An antibody Fv against 2-iminobutanoate/2-iminopropanoate deaminase

The binder covered a patch of 2-iminobutanoate/2-iminopropanoate deaminase where a strand and loop near the N-terminus lie beside the end of a helix and the C-terminal tail. Binding was never measured, and all structures and outcomes here came from computer prediction.

The target sequence: MTQTKIAIATKEAPAAIGPYSQAIRVGDTLFASGQIGLDPATGTLVAGGIAEQTTRVFENIKAVLAQAGLDLVHVVKTTVFLRSMSDFAAVNEIYAKYLAPTGVIPPARSTIAVAGLPKDALVEIEVIAKEA

The starting binder: VH: EVQLQESGPSLVKPSQTLSLTCSVTGDSVTRRRWSWIRKFPGNKLEYMGYILASGRTKYHPSLKSRISITRDTSKNQHYLQLSSVTTEDTATYYCANNYGEYWGEGTLVTVSA VL: DIVLTQSPATLSVTPGDSVSLSCRASQSVVQNLHWYQQKSHESPRLLIKYANVLNSGIPSRFSGSGSGTDFTLSINSVETEDFGMYFCQQDYDLPFTFGGGTKLEIK

Modelled complex:
Amino acid sequence: MTQTKIAIATKEAPAAIGPYSQAIRVGDTLFASGQIGLDPATGTLVAGGIAEQTTRVFENIKAVLAQAGLDLVHVVKTTVFLRSMSDFAAVNEIYAKYLAPTGVIPPARSTIAVAGLPKDALVEIEVIAKEA
Amino acid sequence: EVQLQESGPSLVKPSQTLSLTCSVTGDSVTRRRWSWIRKFPGNKLEYMGYILASGRTKYHPSLKSRISITRDTSKNQHYLQLSSVTTEDTATYYCANNYGEYWGEGTLVTVSA
Amino acid sequence: DIVLTQSPATLSVTPGDSVSLSCRASQSVVQNLHWYQQKSHESPRLLIKYANVLNSGIPSRFSGSGSGTDFTLSINSVETEDFGMYFCQQDYDLPFTFGGGTKLEIK
């Protein structure tokens, strides 16, 4: 009997400290929890502003994907949660380096501003990825 | 059916570089995480490292200064290089995919003067 | 390093017996724990991935359970082809590590 979902966990990304998994794999598809700019070792937001937090977010996402044998090229959908839309251009610049390098079809995307994020983070990004 | 086959020298002298090839059929080296594992005399297994579909690698910390895992997508192969070998690197070397659903047959490499 | 301690080191059974093999991790690996079988002169063969997911092509007499630090591989009604070495492996934290193995042998 094949189990319908598999919990994915890695120490290279911030630990799940509540009733959720870092990601869930169902068949060839991975549903990853949203990531904020937490240092995996300390569990605290990285120093700096939107650029540093966004970079950390993507490094955390990469770690979760790698645990499932995947990487950013397998991402098919993203949702970007911003504390303020004034940060959109800065986030988008870093986002493009990670998810839209030359020769890669970028994932589908939603971007919204929100009333608040955990630990007063400036950005949170969640992804859905699919095995090729 | 996915098949993996290790190839390379069975004898390497101390201080030289051990170079092994994993040939993959039935799957693509760009689709999966590909790993190298070795089994020492006495049945101890060691996970050496992996290469992701993107080409990014992760290595066992104690090997990080000596190990390189690479690939050639046109030949559908991935490679292990381990530099500055000693007799303690004598082992059977295996390549494997993501979760170890498929392993190569293994190749014994002896490091001896 | 996360140490995986397998017990017993050797398990002697008669075909038809049901058995359980233990793997204990020195710290939580959540469910990032996989089980392999290795017979003499053969490569390892994946039995169970992510603690409790049976690998394709593996007989249903094999099952896995546990999470965190304590994991069990169960074989319901051992067959003669099941004798050999069994290893657990974690891929939660680097370095990824294997247990020392349990030898399943005929009584």

Residues are numbered sequentially along each chain, without a standard antibody scheme. At the start, the light chain lay along target I6 to E12 and reached Q67 on the helix. The heavy chain covered target K62, A66 and D71, and also met R25 and the tail residues E131 and A132. Each variant was compared with the baseline, the best design up to that point.

Making heavy Y99R left predicted binding about where it was. The CDR-H3 tyrosine had hydrogen-bonded to target R25, whereas arginine bonded to the backbone of target Q67. Hydrogen bonds from heavy R31, light D91 and light Y92 were lost, so the new bond may only have offset losses. The baseline stood.

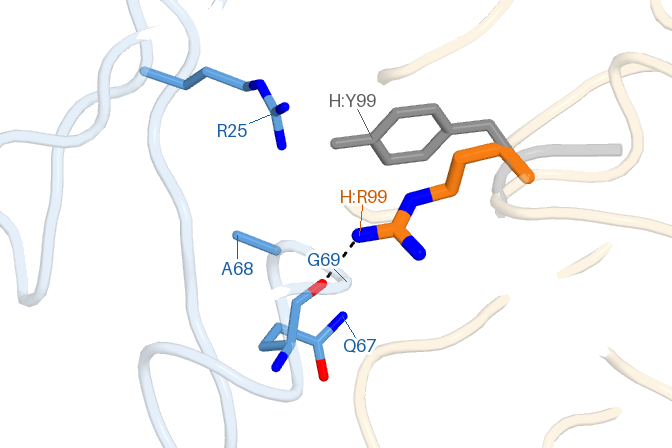
Heavy Y99R near target R25 and Q67, with the old side chain gray, the new one orange and target residues blue. Only one of the repeated predictions is pictured each time, with dashes for its possible hydrogen bonds; a bond that most other predictions lack is treated as absent in the text.

Once heavy R56H was introduced, the Fv became a weaker binder in the model, and the swap was dropped. In CDR-H2, arginine had formed a salt bridge with target D71 and rested against target K62 despite their like charges. Histidine, shorter and mostly neutral, only grazed K62, and heavy R31 lost its bond to the tail. The missing salt bridge was the likeliest cost.

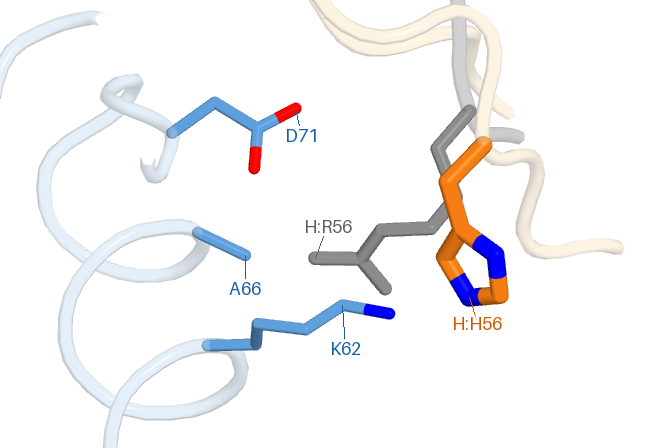
Heavy R56H with target K62, A66 and D71.

Our model estimated that light Y50W + D93W diminished binding. Light Y50 in CDR-L2 had lain against target I6 and I8, and light D93 in CDR-L3 had paired with the charge of target K11. The variant could not be placed reliably and was set aside. Added bulk or lost charge could have been responsible, but the swaps were not separated.

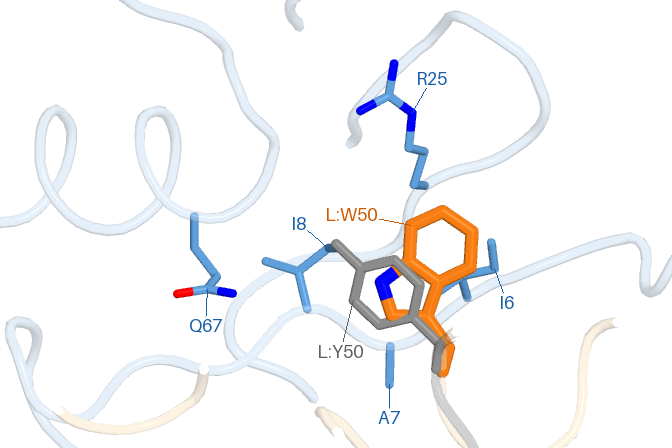
Light Y50W, overlaid on the earlier pose, with target I6, I8 and R25.

Against the target, light Y92A made for a much worse predicted binder and was rejected. This CDR-L3 tyrosine had stretched along target A9, T10 and K11, with a backbone-to-backbone hydrogen bond to K11. With alanine, no dependable complex emerged. Alanine retains the backbone groups, which suggested that the ring was needed to seat the loop.

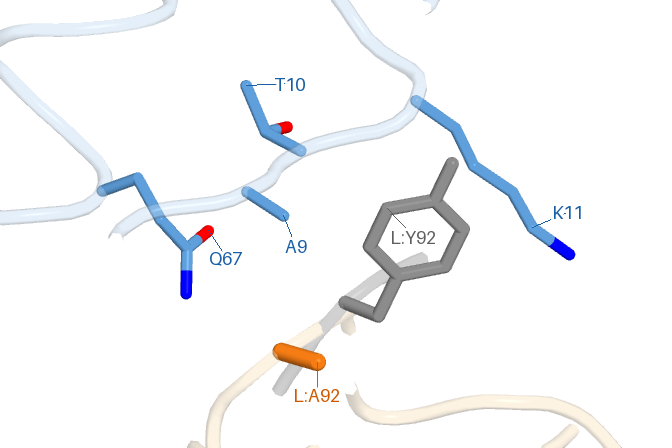
Light Y92A with target A9, T10 and K11.

With light N32R + D91G, predicted binding went down sharply. Light N32 in CDR-L1 had hydrogen-bonded to the backbone of target A9, and light D91 in CDR-L3 had held target Q67 through both backbone and side chain. The discarded variant had no settled position. A long arginine might crowd the site and glycine might loosen the loop, though neither was tested alone.

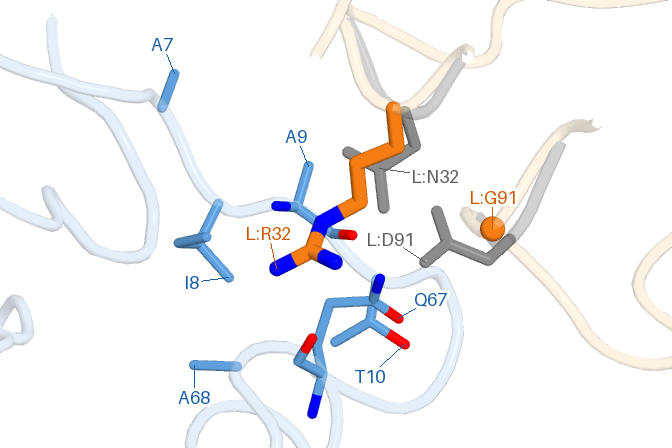
Light N32R + D91G, overlaid on the earlier pose, with target A9 and Q67.

After light V30N, the Fv was predicted to be neither appreciably tighter nor weaker, so the baseline stayed. Valine and asparagine both rested against target A9. This CDR-L1 position apparently accepted a modestly sized side chain whether greasy or polar.

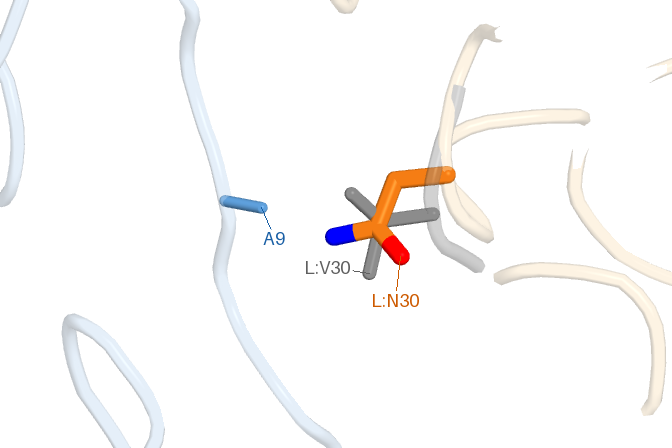
Light V30N beside target A9.

The model estimated that light D91N reduced binding, and aspartate was retained. Asparagine kept the backbone hydrogen bond to target Q67 but lost the side-chain one. The two residues are nearly the same shape, so the charged carboxylate was probably the better acceptor for the glutamine amide.

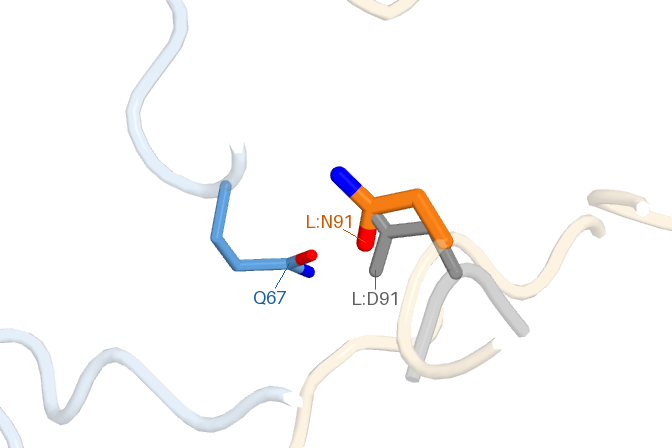
Light D91N beside target Q67.

Heavy L52M + light V53F made for a far poorer binder in the prediction and went no further. Heavy L52 had sat against target A66, while light V53 in CDR-L2 had only brushed target I6. The variant gave no trustworthy arrangement. Either a longer methionine or a bulky ring could have spoiled the fit.

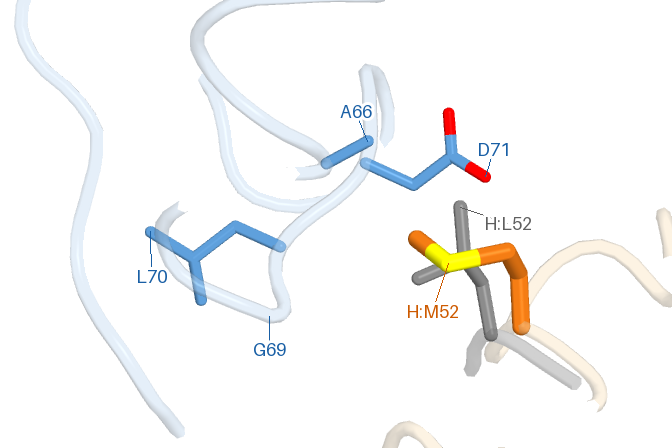
Heavy L52M with target A66, G69 and D71.

When heavy G100R was made, predicted binding went up. The CDR-H3 glycine had no lasting contact, but arginine reached target E131 and formed a salt bridge. That pairing plausibly outweighed the loss of contact between light Y50 and target I8. This variant became the baseline.

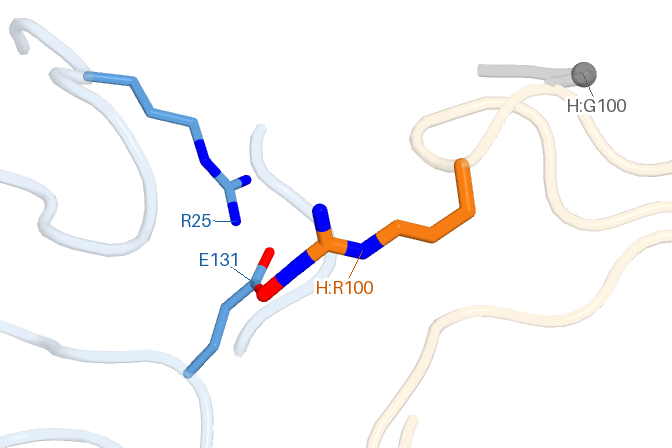
Heavy G100R with target R25 and E131, the old binder overlaid on the new pose.

With heavy R31K + Y50L introduced, the Fv was expected to bind far more weakly. Heavy R31 in CDR-H1 had lain against target A132 and hydrogen-bonded to its backbone, whereas heavy Y50 in CDR-H2 had just skimmed target A66. No reliable complex remained to show which swap mattered, and the pair was dropped.

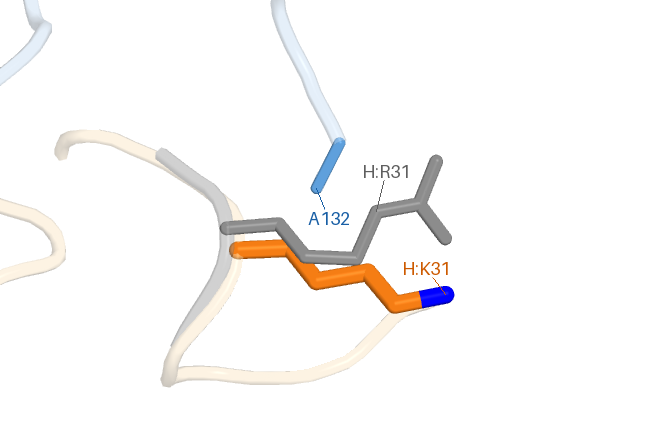
Heavy R31K beside target A132.

By the model's estimate, light Y92D greatly diminished binding and was not kept. The tyrosine's contacts along target A9 to K11 gave way to an uncertain placement. An acid might seem a good partner for K11, but aspartate, like alanine, presumably lacked the broad surface this loop required.

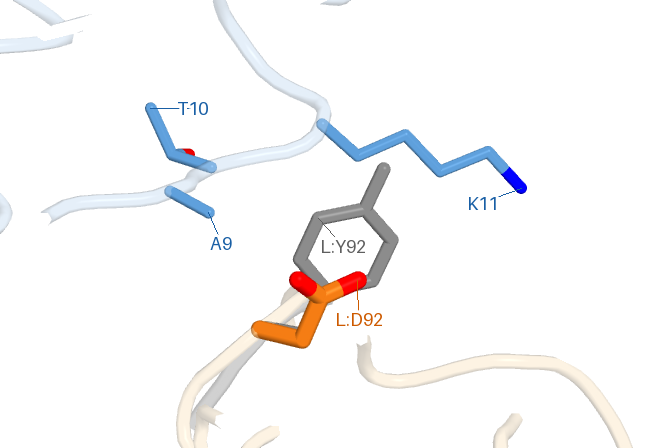
Light Y92D, overlaid on the earlier pose, with target A9, T10 and K11.

Heavy Y50L alone made for a much worse predicted binder, again without a credible pose, and was rejected. It was therefore enough to account for the earlier double swap, leaving the effect of heavy R31K unknown. The faint contact with target A66 did not explain such a loss. The ring may have supported neighbouring binder loops.

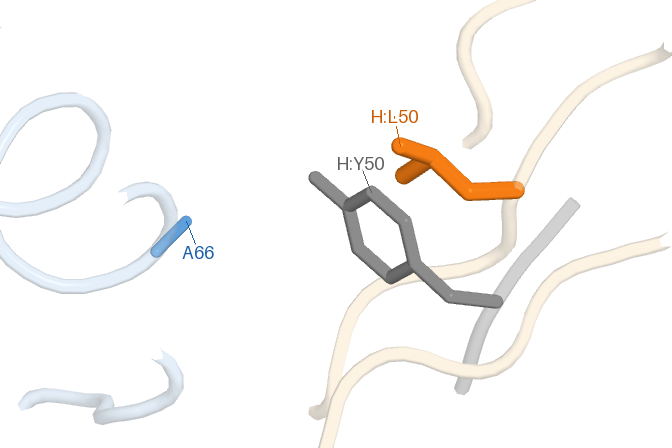
Heavy Y50L beside target A66.

Making light V53I raised predicted binding, and the swap joined the baseline. By then valine rested against target T4, while the larger isoleucine lightly touched both T4 and I6. Heavy L52 gained contact with target D71, and light V30 lost target A9. These small shifts offered no clear reason for the gain.

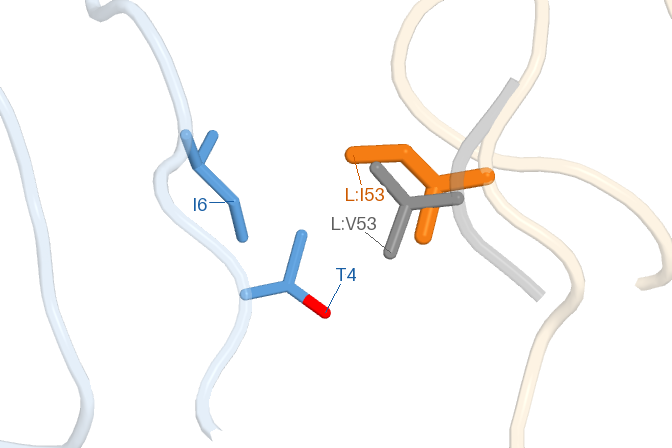
Light V53I with target T4 and I6.

Once light L94F + F96W was introduced, the Fv became a tighter binder in the model, and both CDR-L3 swaps were kept. Phenylalanine touched target E12 less than leucine had, and position 96 still only grazed target Q67. Elsewhere, heavy K58 gained a salt bridge with E12, heavy R33 bonded to the Q67 backbone, and light D93 no longer sat close to the like charge of E12. The larger rings may together have repositioned their neighbours.

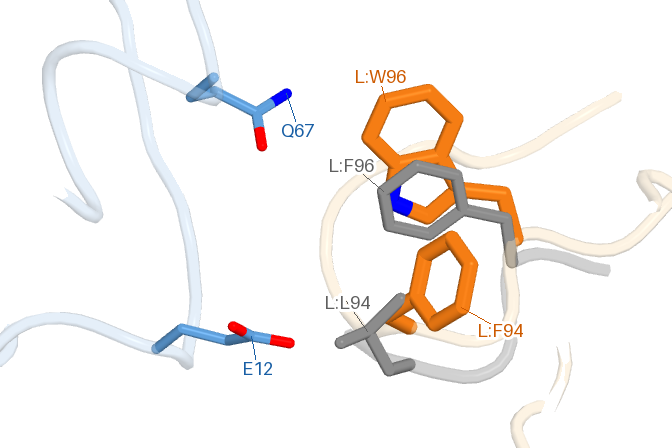
Light L94F + F96W with target E12 and Q67.

Our model estimated that heavy Y99E + E101D boosted binding, and the pair was carried forward. The tyrosine gave up its contacts with target R25 and the A68 backbone, and neither new CDR-H3 acid held the target steadily. However, the bridge from heavy R100 to target E131, which had lapsed, returned. The flanking acids may have helped orient that arginine, enough to offset heavy L52 leaving target D71 and light D93 nearing E12 again.

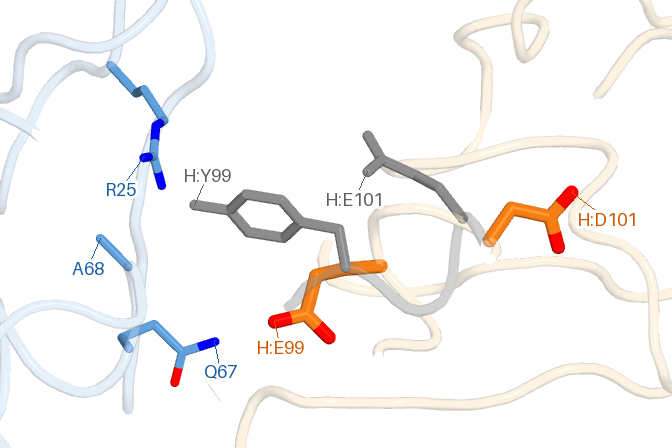
Heavy Y99E + E101D with target R25, Q67 and A68.

Against the target, heavy L52A + light D93S made for a far worse predicted binder, so the baseline held. Leucine had covered target A66 and G69, while alanine merely brushed D71. Serine still lay against target K11 but could not form the salt bridge. Heavy R33 also lost its bond to target Q67, and heavy R100 its bridge to E131. A few new contacts elsewhere did not compensate, and the blame could not be divided between the swaps.

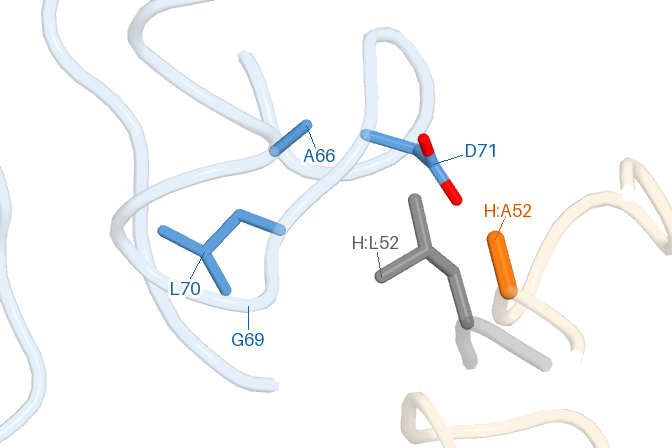
Heavy L52A with target A66, G69 and D71.

With light Q27Y + Y92K, predicted binding fell steeply, and neither swap was kept. Light Q27 in CDR-L1 had hydrogen-bonded to target K11, but tyrosine there found no steady partner. Light K92 abandoned target A9 to K11 and made a backbone hydrogen bond to Q67. The heavy chain gained bonds to target D71 and H74, but those from light N32, heavy R33 and heavy R100 to A9, Q67 and E131 were lost. This fitted the earlier losses at light Y92, although Q27Y may have contributed.

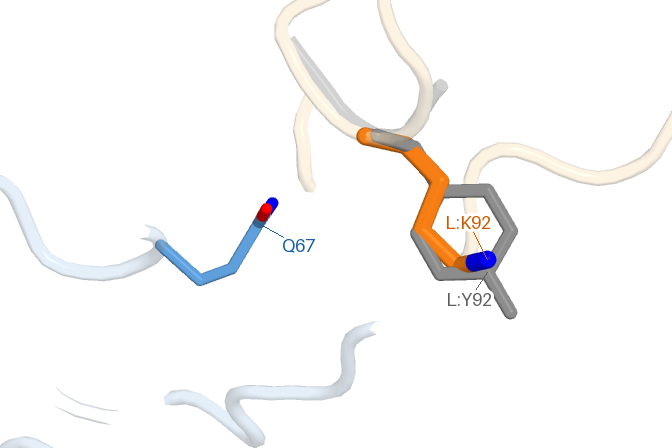
Light Y92K near target Q67, the old binder overlaid on the new pose.

The best design carried heavy Y99E + G100R + E101D and light V53I + L94F + F96W. It was predicted to bind far better than the start, with a confidently modelled interface.

Its sequence: VH: EVQLQESGPSLVKPSQTLSLTCSVTGDSVTRRRWSWIRKFPGNKLEYMGYILASGRTKYHPSLKSRISITRDTSKNQHYLQLSSVTTEDTATYYCANNERDYWGEGTLVTVSA VL: DIVLTQSPATLSVTPGDSVSLSCRASQSVVQNLHWYQQKSHESPRLLIKYANILNSGIPSRFSGSGSGTDFTLSINSVETEDFGMYFCQQDYDFPWTFGGGTKLEIK

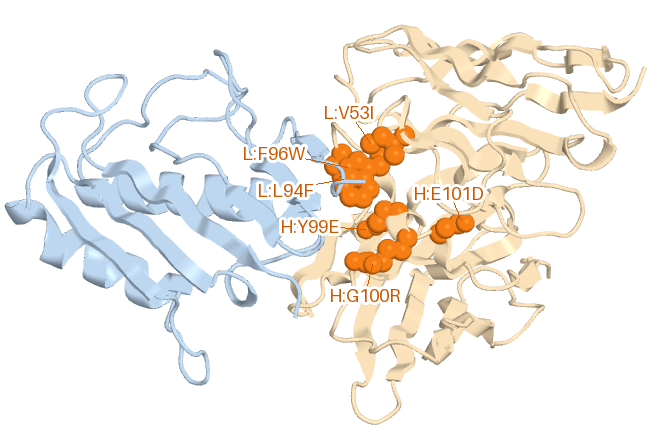
The final complex, with the target pale blue, the binder pale orange and the changed side chains as orange spheres.

The predictions favor a binder that lays an aromatic ring, light Y92, along target A9 to K11 and offers target Q67 a carboxylate at light D91. They favor positive side chains facing the target's acids: heavy R56 at D71, heavy R32 and R100 at E131, and heavy K58 at E12. Light N32 bonding to target A9, light D93 pairing with K11 and heavy L52 covering A66 and G69 also look worth keeping, though each was changed only alongside another swap.

Away from those anchors, the predictions favor isoleucine at light 53, larger rings at light 94 and 96 together, and the acid pair around heavy R100, while light 30 and heavy 99 showed some tolerance. They argue against replacing light Y92 with small or charged residues, neutralizing light D91 or shortening heavy R56. They also argue for leaving heavy Y50 in place, however little it appeared to touch the target.